# Changing a minibinder against a MarR family regulator

The target is a MarR family DNA-binding transcriptional regulator from Propionispira.

Target sequence: MHQLYQTTRAISKNLNYLLGEYGIFSSEWTILKMIKEKGNMSQVALSSYLNIEPAAISKSLVKLEKKGFIERKVGTDKREKNIYLTAIALEQYPDLIQIVAKHREQTLAALSQSQQQELIALLKTMYANTLAK

Starting binder sequence: DDDDDDDEEDPKDWLLAMGDRAYRKYEKAIRKGDPKKVQKAEAAMLAFLLYQLGDDDPLQMFAAGMKQLQ

Backbone model:
């Protein structure tokens, strides 16, 4: 488990560093991707889906809003704010996708496609074993 | 579930912080000899790695792992 943690941490830090050149953190990228792929979401929906405290999500949303990547709009239910991607975010999204894809390619570069598929399958098997009981 | 405060730095990115927290929960569970908490921490660590590797359902696996750390 220690090597798994060290590897995961290194992957995460390198991605966060690369995204930093475009002014965002990997947690902020996670939010942008969710909204792009799943459509507009409320802050409550994001917090619930990720099982993360609302305060942490709110901090990320404030940063994304200040950077001009999201808008928050109060709908008919004033207890929830709906999150929308801005035109700026939509224009930059293809570049962000490319950064993430390149980072993944570099992380896996020494592995064949067969080895990459086997690695994912083995990790999924290990994950399923942790859910037993 | 929360025994004590975890004396951890407050990272700028909550996703990185959650990954670090899962490992610290794992180490604490090993020290206490709590096999259920060990399994929960292992699930979260594996889900986080799968998410980082861009699996087809990375957020769902990560959310399931984090839920088990509650």

All structures and binding outcomes here are computed predictions, and none has been measured.

## A43G

Q: Does A43G send predicted binding up, down, or leave it flat?

A: Up. Ala43, in binder helix 3, rests against target Tyr127, whereas glycine only grazes Tyr127 and Thr130. Binder Gln39 gains hydrogen bonds to the backbone of target Asn129 and Thr130, so removing the methyl may let the helix settle differently. This candidate becomes the working design.

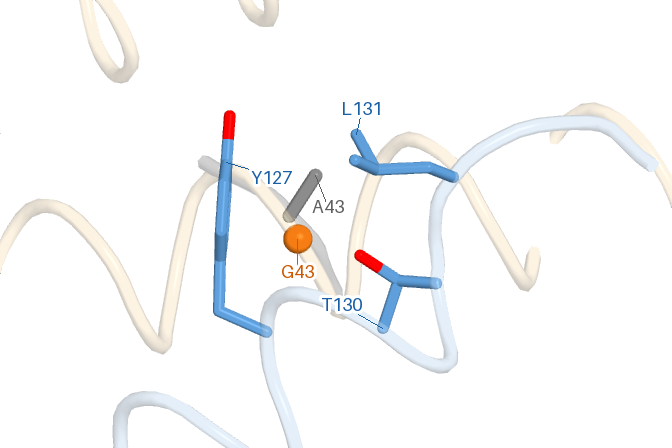
A43G beside target Tyr127 and Thr130, with the old side chain gray, the new residue orange and the target blue. Throughout, dashed lines are the polar contacts of just the one model drawn; some don't hold up in repeat predictions, and the text doesn't count them.

## W14F

Q: Is W14F worth keeping?

A: Yes, predicted binding improves, and the change stays. Trp14, in binder helix 2, touches target Ser27, Ile31, Leu50, Ile52, Ala56 and Ile57 and hydrogen-bonds to Ser60. Phenylalanine retains only Ser27 and Ile52. The smaller ring may help its neighbors fit, since binder Leu16 now reaches target Arg9 and Lys13.

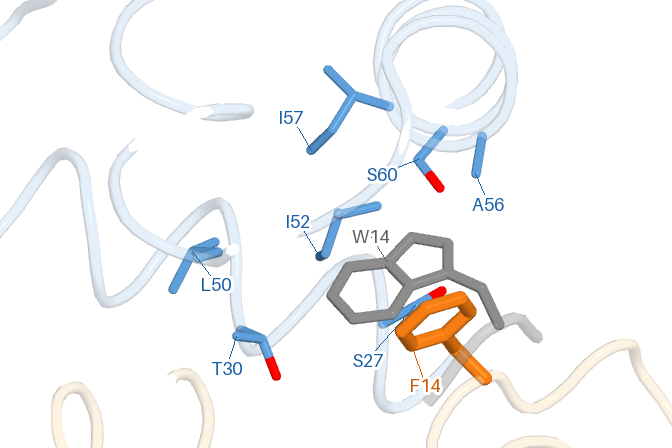
W14F with target Ser27, Ile52 and Ser60.

## F62Q

Q: Does F62Q compromise binding?

A: Yes, predicted binding falls sharply. Phe62, in binder helix 4, lies against target Leu50 and Ile52. Glutamine finds no lasting contact, and the binder shifts position. A polar amide probably cannot replace the ring on this hydrophobic patch, and Phe62 stays.

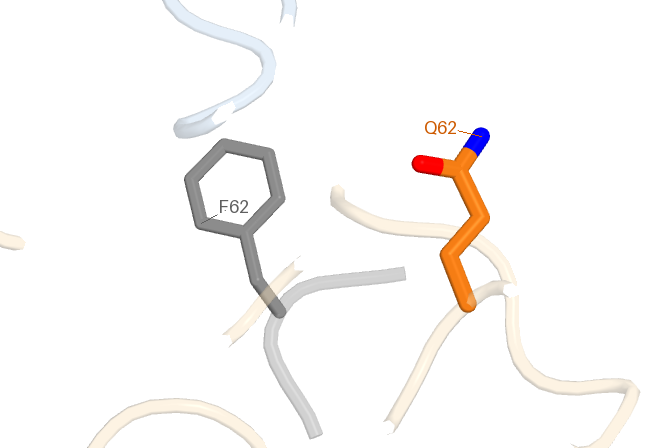
F62Q, with the old binder laid onto the new pose.

## E42Q and L49Y

Q: True or false: E42Q with L49Y would outperform the working design.

A: False, it is predicted to underperform. In binder helix 3, position 42 touches target Met1 either way. Tyr49 keeps leucine's contacts with target Leu4, Thr8 and Leu123 and adds Thr7 and Ile11, but binder Leu16 and Met45 lose contacts. The bulky ring may displace its neighbors, though neither change is tested alone. Both are dropped.

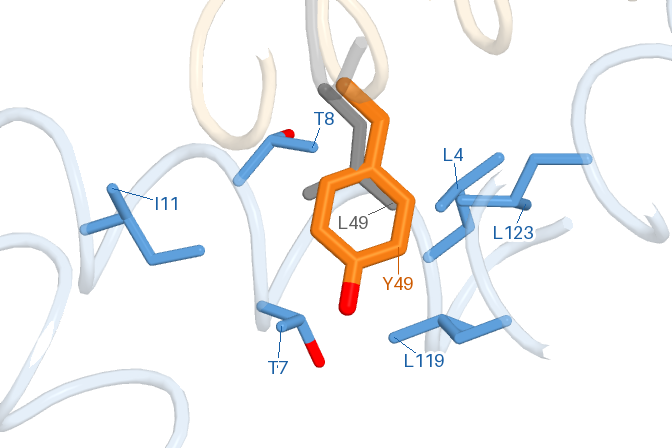
L49Y among target Leu4, Thr7, Thr8, Ile11 and Leu123.

## L16A and L46Y

Q: Do L16A and L46Y give the target a stronger partner?

A: No, an equivalent one is predicted. In binder helix 2, Ala16 trades packing against target Arg9, Ser12 and Lys13 for a backbone hydrogen bond to Ser12. In helix 3, Tyr46 keeps target Leu4, Met126 and Tyr127 and adds Met1 and Thr130. Loss and gain may cancel, and neither change is kept.

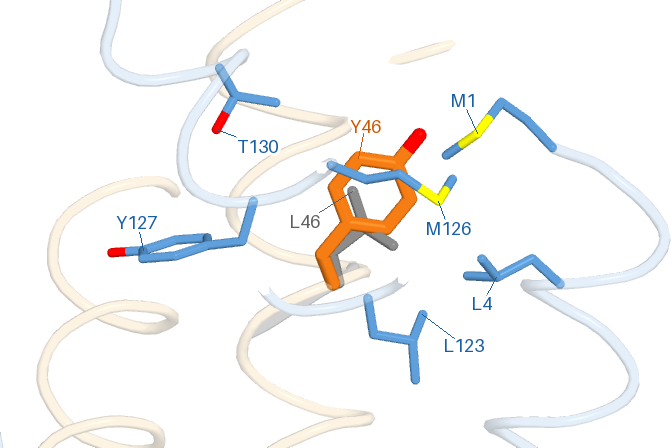
L46Y with target Met1, Leu4, Met126, Tyr127 and Thr130.

## D20L and Q70M

Q: What is the predicted effect of D20L with Q70M?

A: Negative. Asp20, in binder helix 2, hydrogen-bonds to target Tyr5 and forms a salt bridge with Arg9. Leucine merely rests against Tyr5. At the binder's tail, Met70 loses glutamine's faint contact with target Asn51. The lost polar bonds are a plausible cause, but the changes are not separated. Both are discarded.

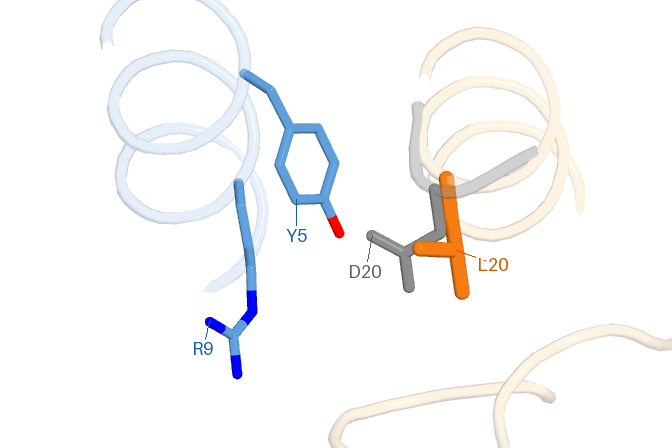
D20L beside target Tyr5 and Arg9.

## G19L and Q39R

Q: Up, down, or flat: where does predicted binding go with G19L and Q39R?

A: Up. Gly19, in binder helix 2, hardly reaches target Tyr5, while leucine meets Tyr5, Thr8 and Arg9, perhaps filling a gap. In helix 3, Arg39 settles against target Thr130, which glutamine only brushes. Either change could be responsible, and both join the working design.

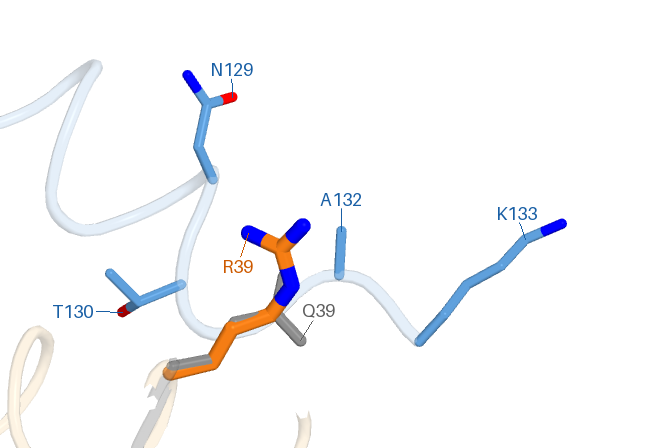
Q39R near target Asn129, Thr130 and Ala132.

## L15Q and A63L

Q: Would L15Q and A63L be worth adopting?

A: No, predicted binding declines. In binder helix 2, Gln15 replaces leucine's glancing contacts with hydrogen bonds to target Ser27 and Thr30. In helix 4, Leu63 still touches target Leu50 but loses alanine's backbone hydrogen bond to Asn51. This candidate alone cannot show which change hurts.

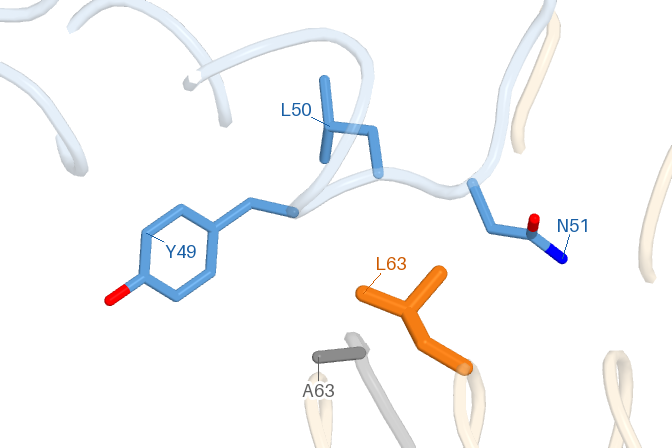
A63L with target Tyr49, Leu50 and Asn51.

## E42M

Q: Is binding compromised by E42M?

A: No, predicted binding is about the same. Glutamate and methionine at this helix 3 position both lie against target Met1, suggesting that the charge matters little. The working design keeps Glu42.

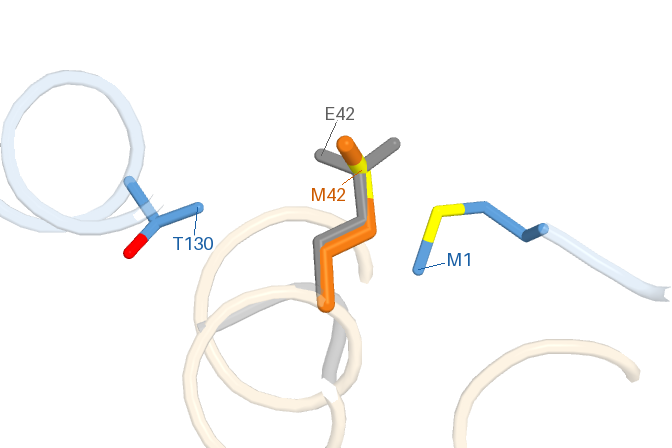
E42M beside target Met1 and Thr130.

## E42M and L50A

Q: True or false: E42M with L50A would beat the working design.

A: False, it is predicted to bind less well. Binder Leu50, in helix 3, sits against target Leu123, Lys124 and Tyr127, while alanine scarcely reaches Leu123. Since E42M alone is neutral, the lost hydrophobic packing probably explains the decline. Neither change is kept.

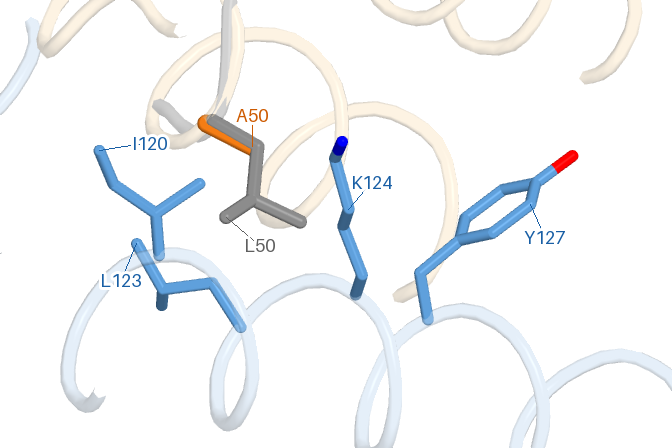
L50A with target Leu123, Lys124 and Tyr127.

## D20N

Q: Does D20N make the binder a stronger partner?

A: No, the prediction is an equivalent one. Binder Asn20 loses the salt bridge to target Arg9 but preserves the packing and hydrogen bond with Tyr5. The salt bridge therefore looks dispensable. The working design retains Asp20.

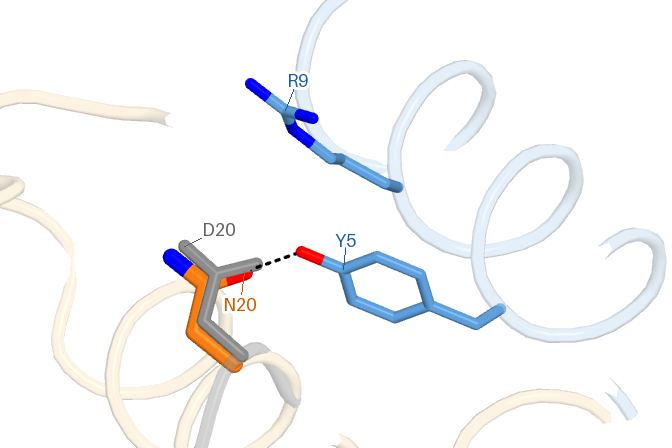
D20N beside target Tyr5 and Arg9.

## L15Q and E42M

Q: What verdict describes the predicted effect of L15Q with E42M?

A: Neutral. Binder Gln15 hydrogen-bonds to target Ser26 and lies against Ser26 and Ser27, while Met42 still meets target Met1. Binder Tyr51 and Gln52 lose some packing, possibly offsetting the gain. The working design is unchanged.

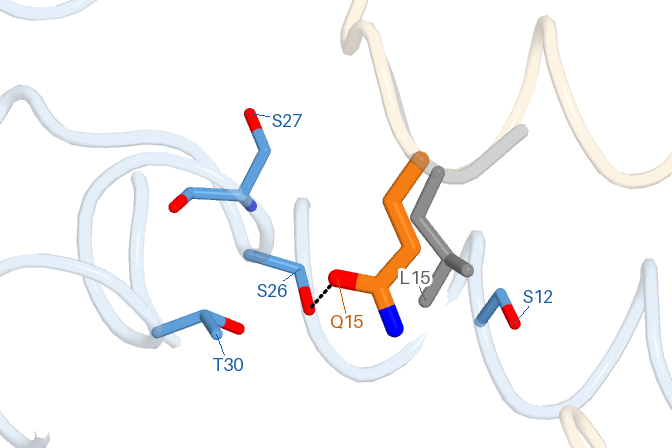
L15Q near target Ser26 and Ser27.

## L15Q

Q: With L15Q alone, is predicted binding up, down, or flat?

A: Flat. Binder Gln15 forms hydrogen bonds to target Ser26 and Thr30 that leucine's side chain cannot make. These may only repay the cost of taking polar groups out of water. Leu15 stays.

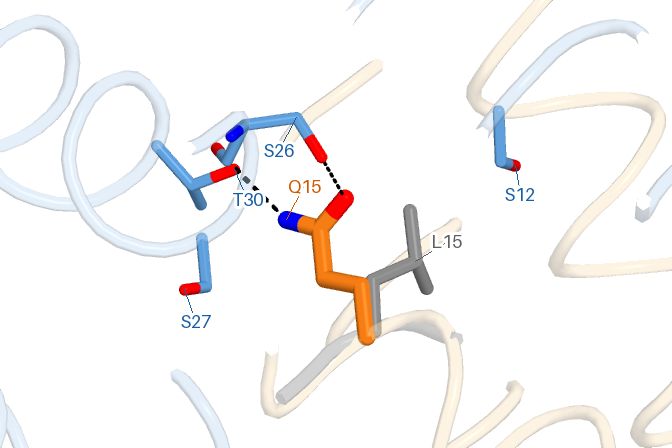
L15Q with target Ser26, Ser27 and Thr30.

## V38A

Q: Is V38A worth keeping for binding purposes?

A: Not especially, as predicted binding barely changes. Neither residue at this helix 3 position makes lasting contact with the target. Binder Arg39 loses touch with target Thr130 at no evident cost. Val38 remains.

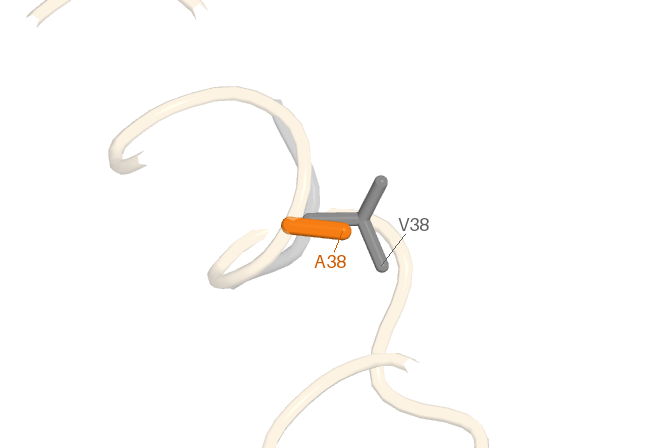
V38A in the binder.

## A63L

Q: Does A63L by itself compromise binding?

A: Yes, predicted binding weakens. Binder Leu63 again keeps contact with target Leu50 and loses the backbone hydrogen bond to Asn51. The larger side chain may hold helix 4 away from that target loop, which could also explain the result with L15Q. Ala63 stays.

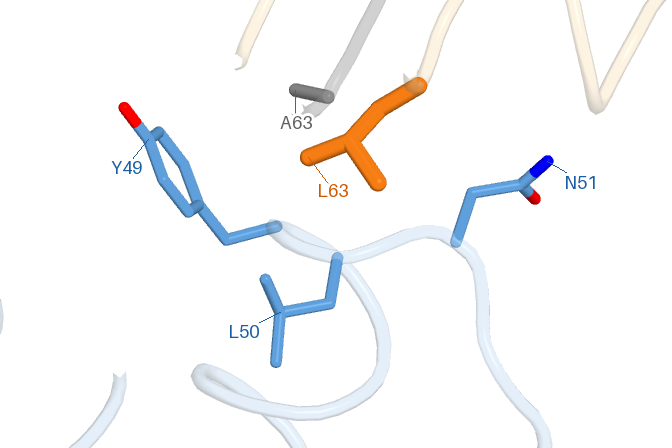
A63L beside target Leu50 and Asn51.

## A63L and G65N

Q: True or false: A63L with G65N would outperform the working design.

A: False, weaker binding is expected. In binder helix 4, Asn65 adds a hydrogen bond to target Tyr127 where glycine has no regular partner. Position 63 still lacks its bond to target Asn51, and the new bond apparently does not compensate. Both changes are dropped.

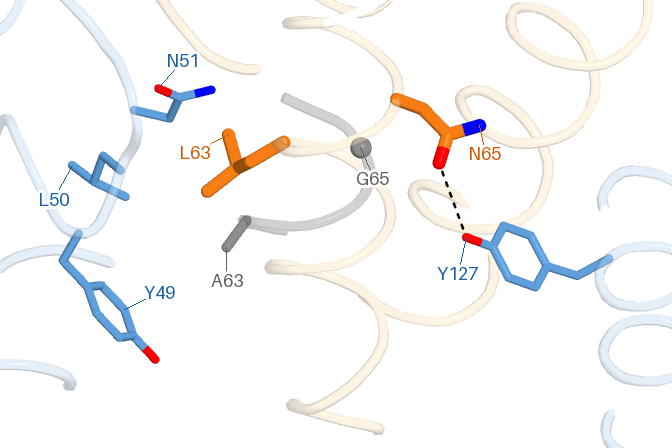
A63L and G65N with target Leu50, Asn51 and Tyr127.

## The final design

The best design carries W14F, G19L, Q39R and A43G, and its predicted binding is far better than that of the start.

Final sequence: DDDDDDDEEDPKDFLLAMLDRAYRKYEKAIRKGDPKKVRKAEGAMLAFLLYQLGDDDPLQMFAAGMKQLQ

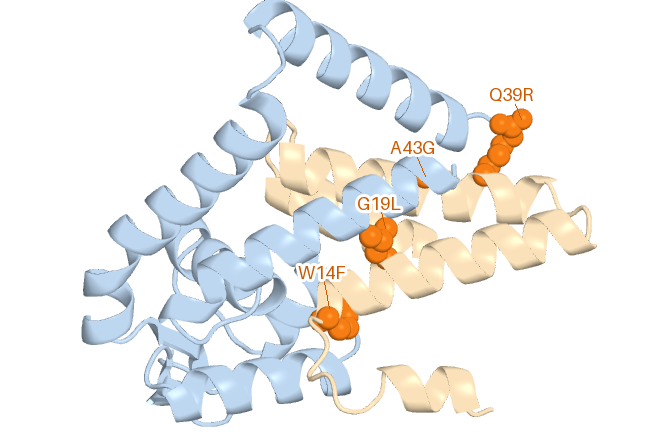
The final complex, with the target pale blue, the binder pale orange and the changed side chains as orange spheres.

## What this target wants

The predictions favor hydrophobic side chains on two target patches. Binder Leu46, Leu49 and Leu50 cover the surface around target Leu4, Leu123 and Tyr127. Binder Phe14 and Phe62 flank target Ile52, with phenylalanine preferred to tryptophan at 14.

Small residues are favored at binder positions 43 (glycine) and 63 (alanine). Leu19 and Arg39 help as a pair, and position 20 accepts aspartate or asparagine, both hydrogen-bonding to target Tyr5.

The predictions argue against glutamine at binder position 62 and leucine at 63, and probably alanine at 50. Tyrosine at 49 and leucine at 20 are suspect, though each appears only alongside another change. Extra hydrogen bonds, as at position 15, do not necessarily improve predicted binding.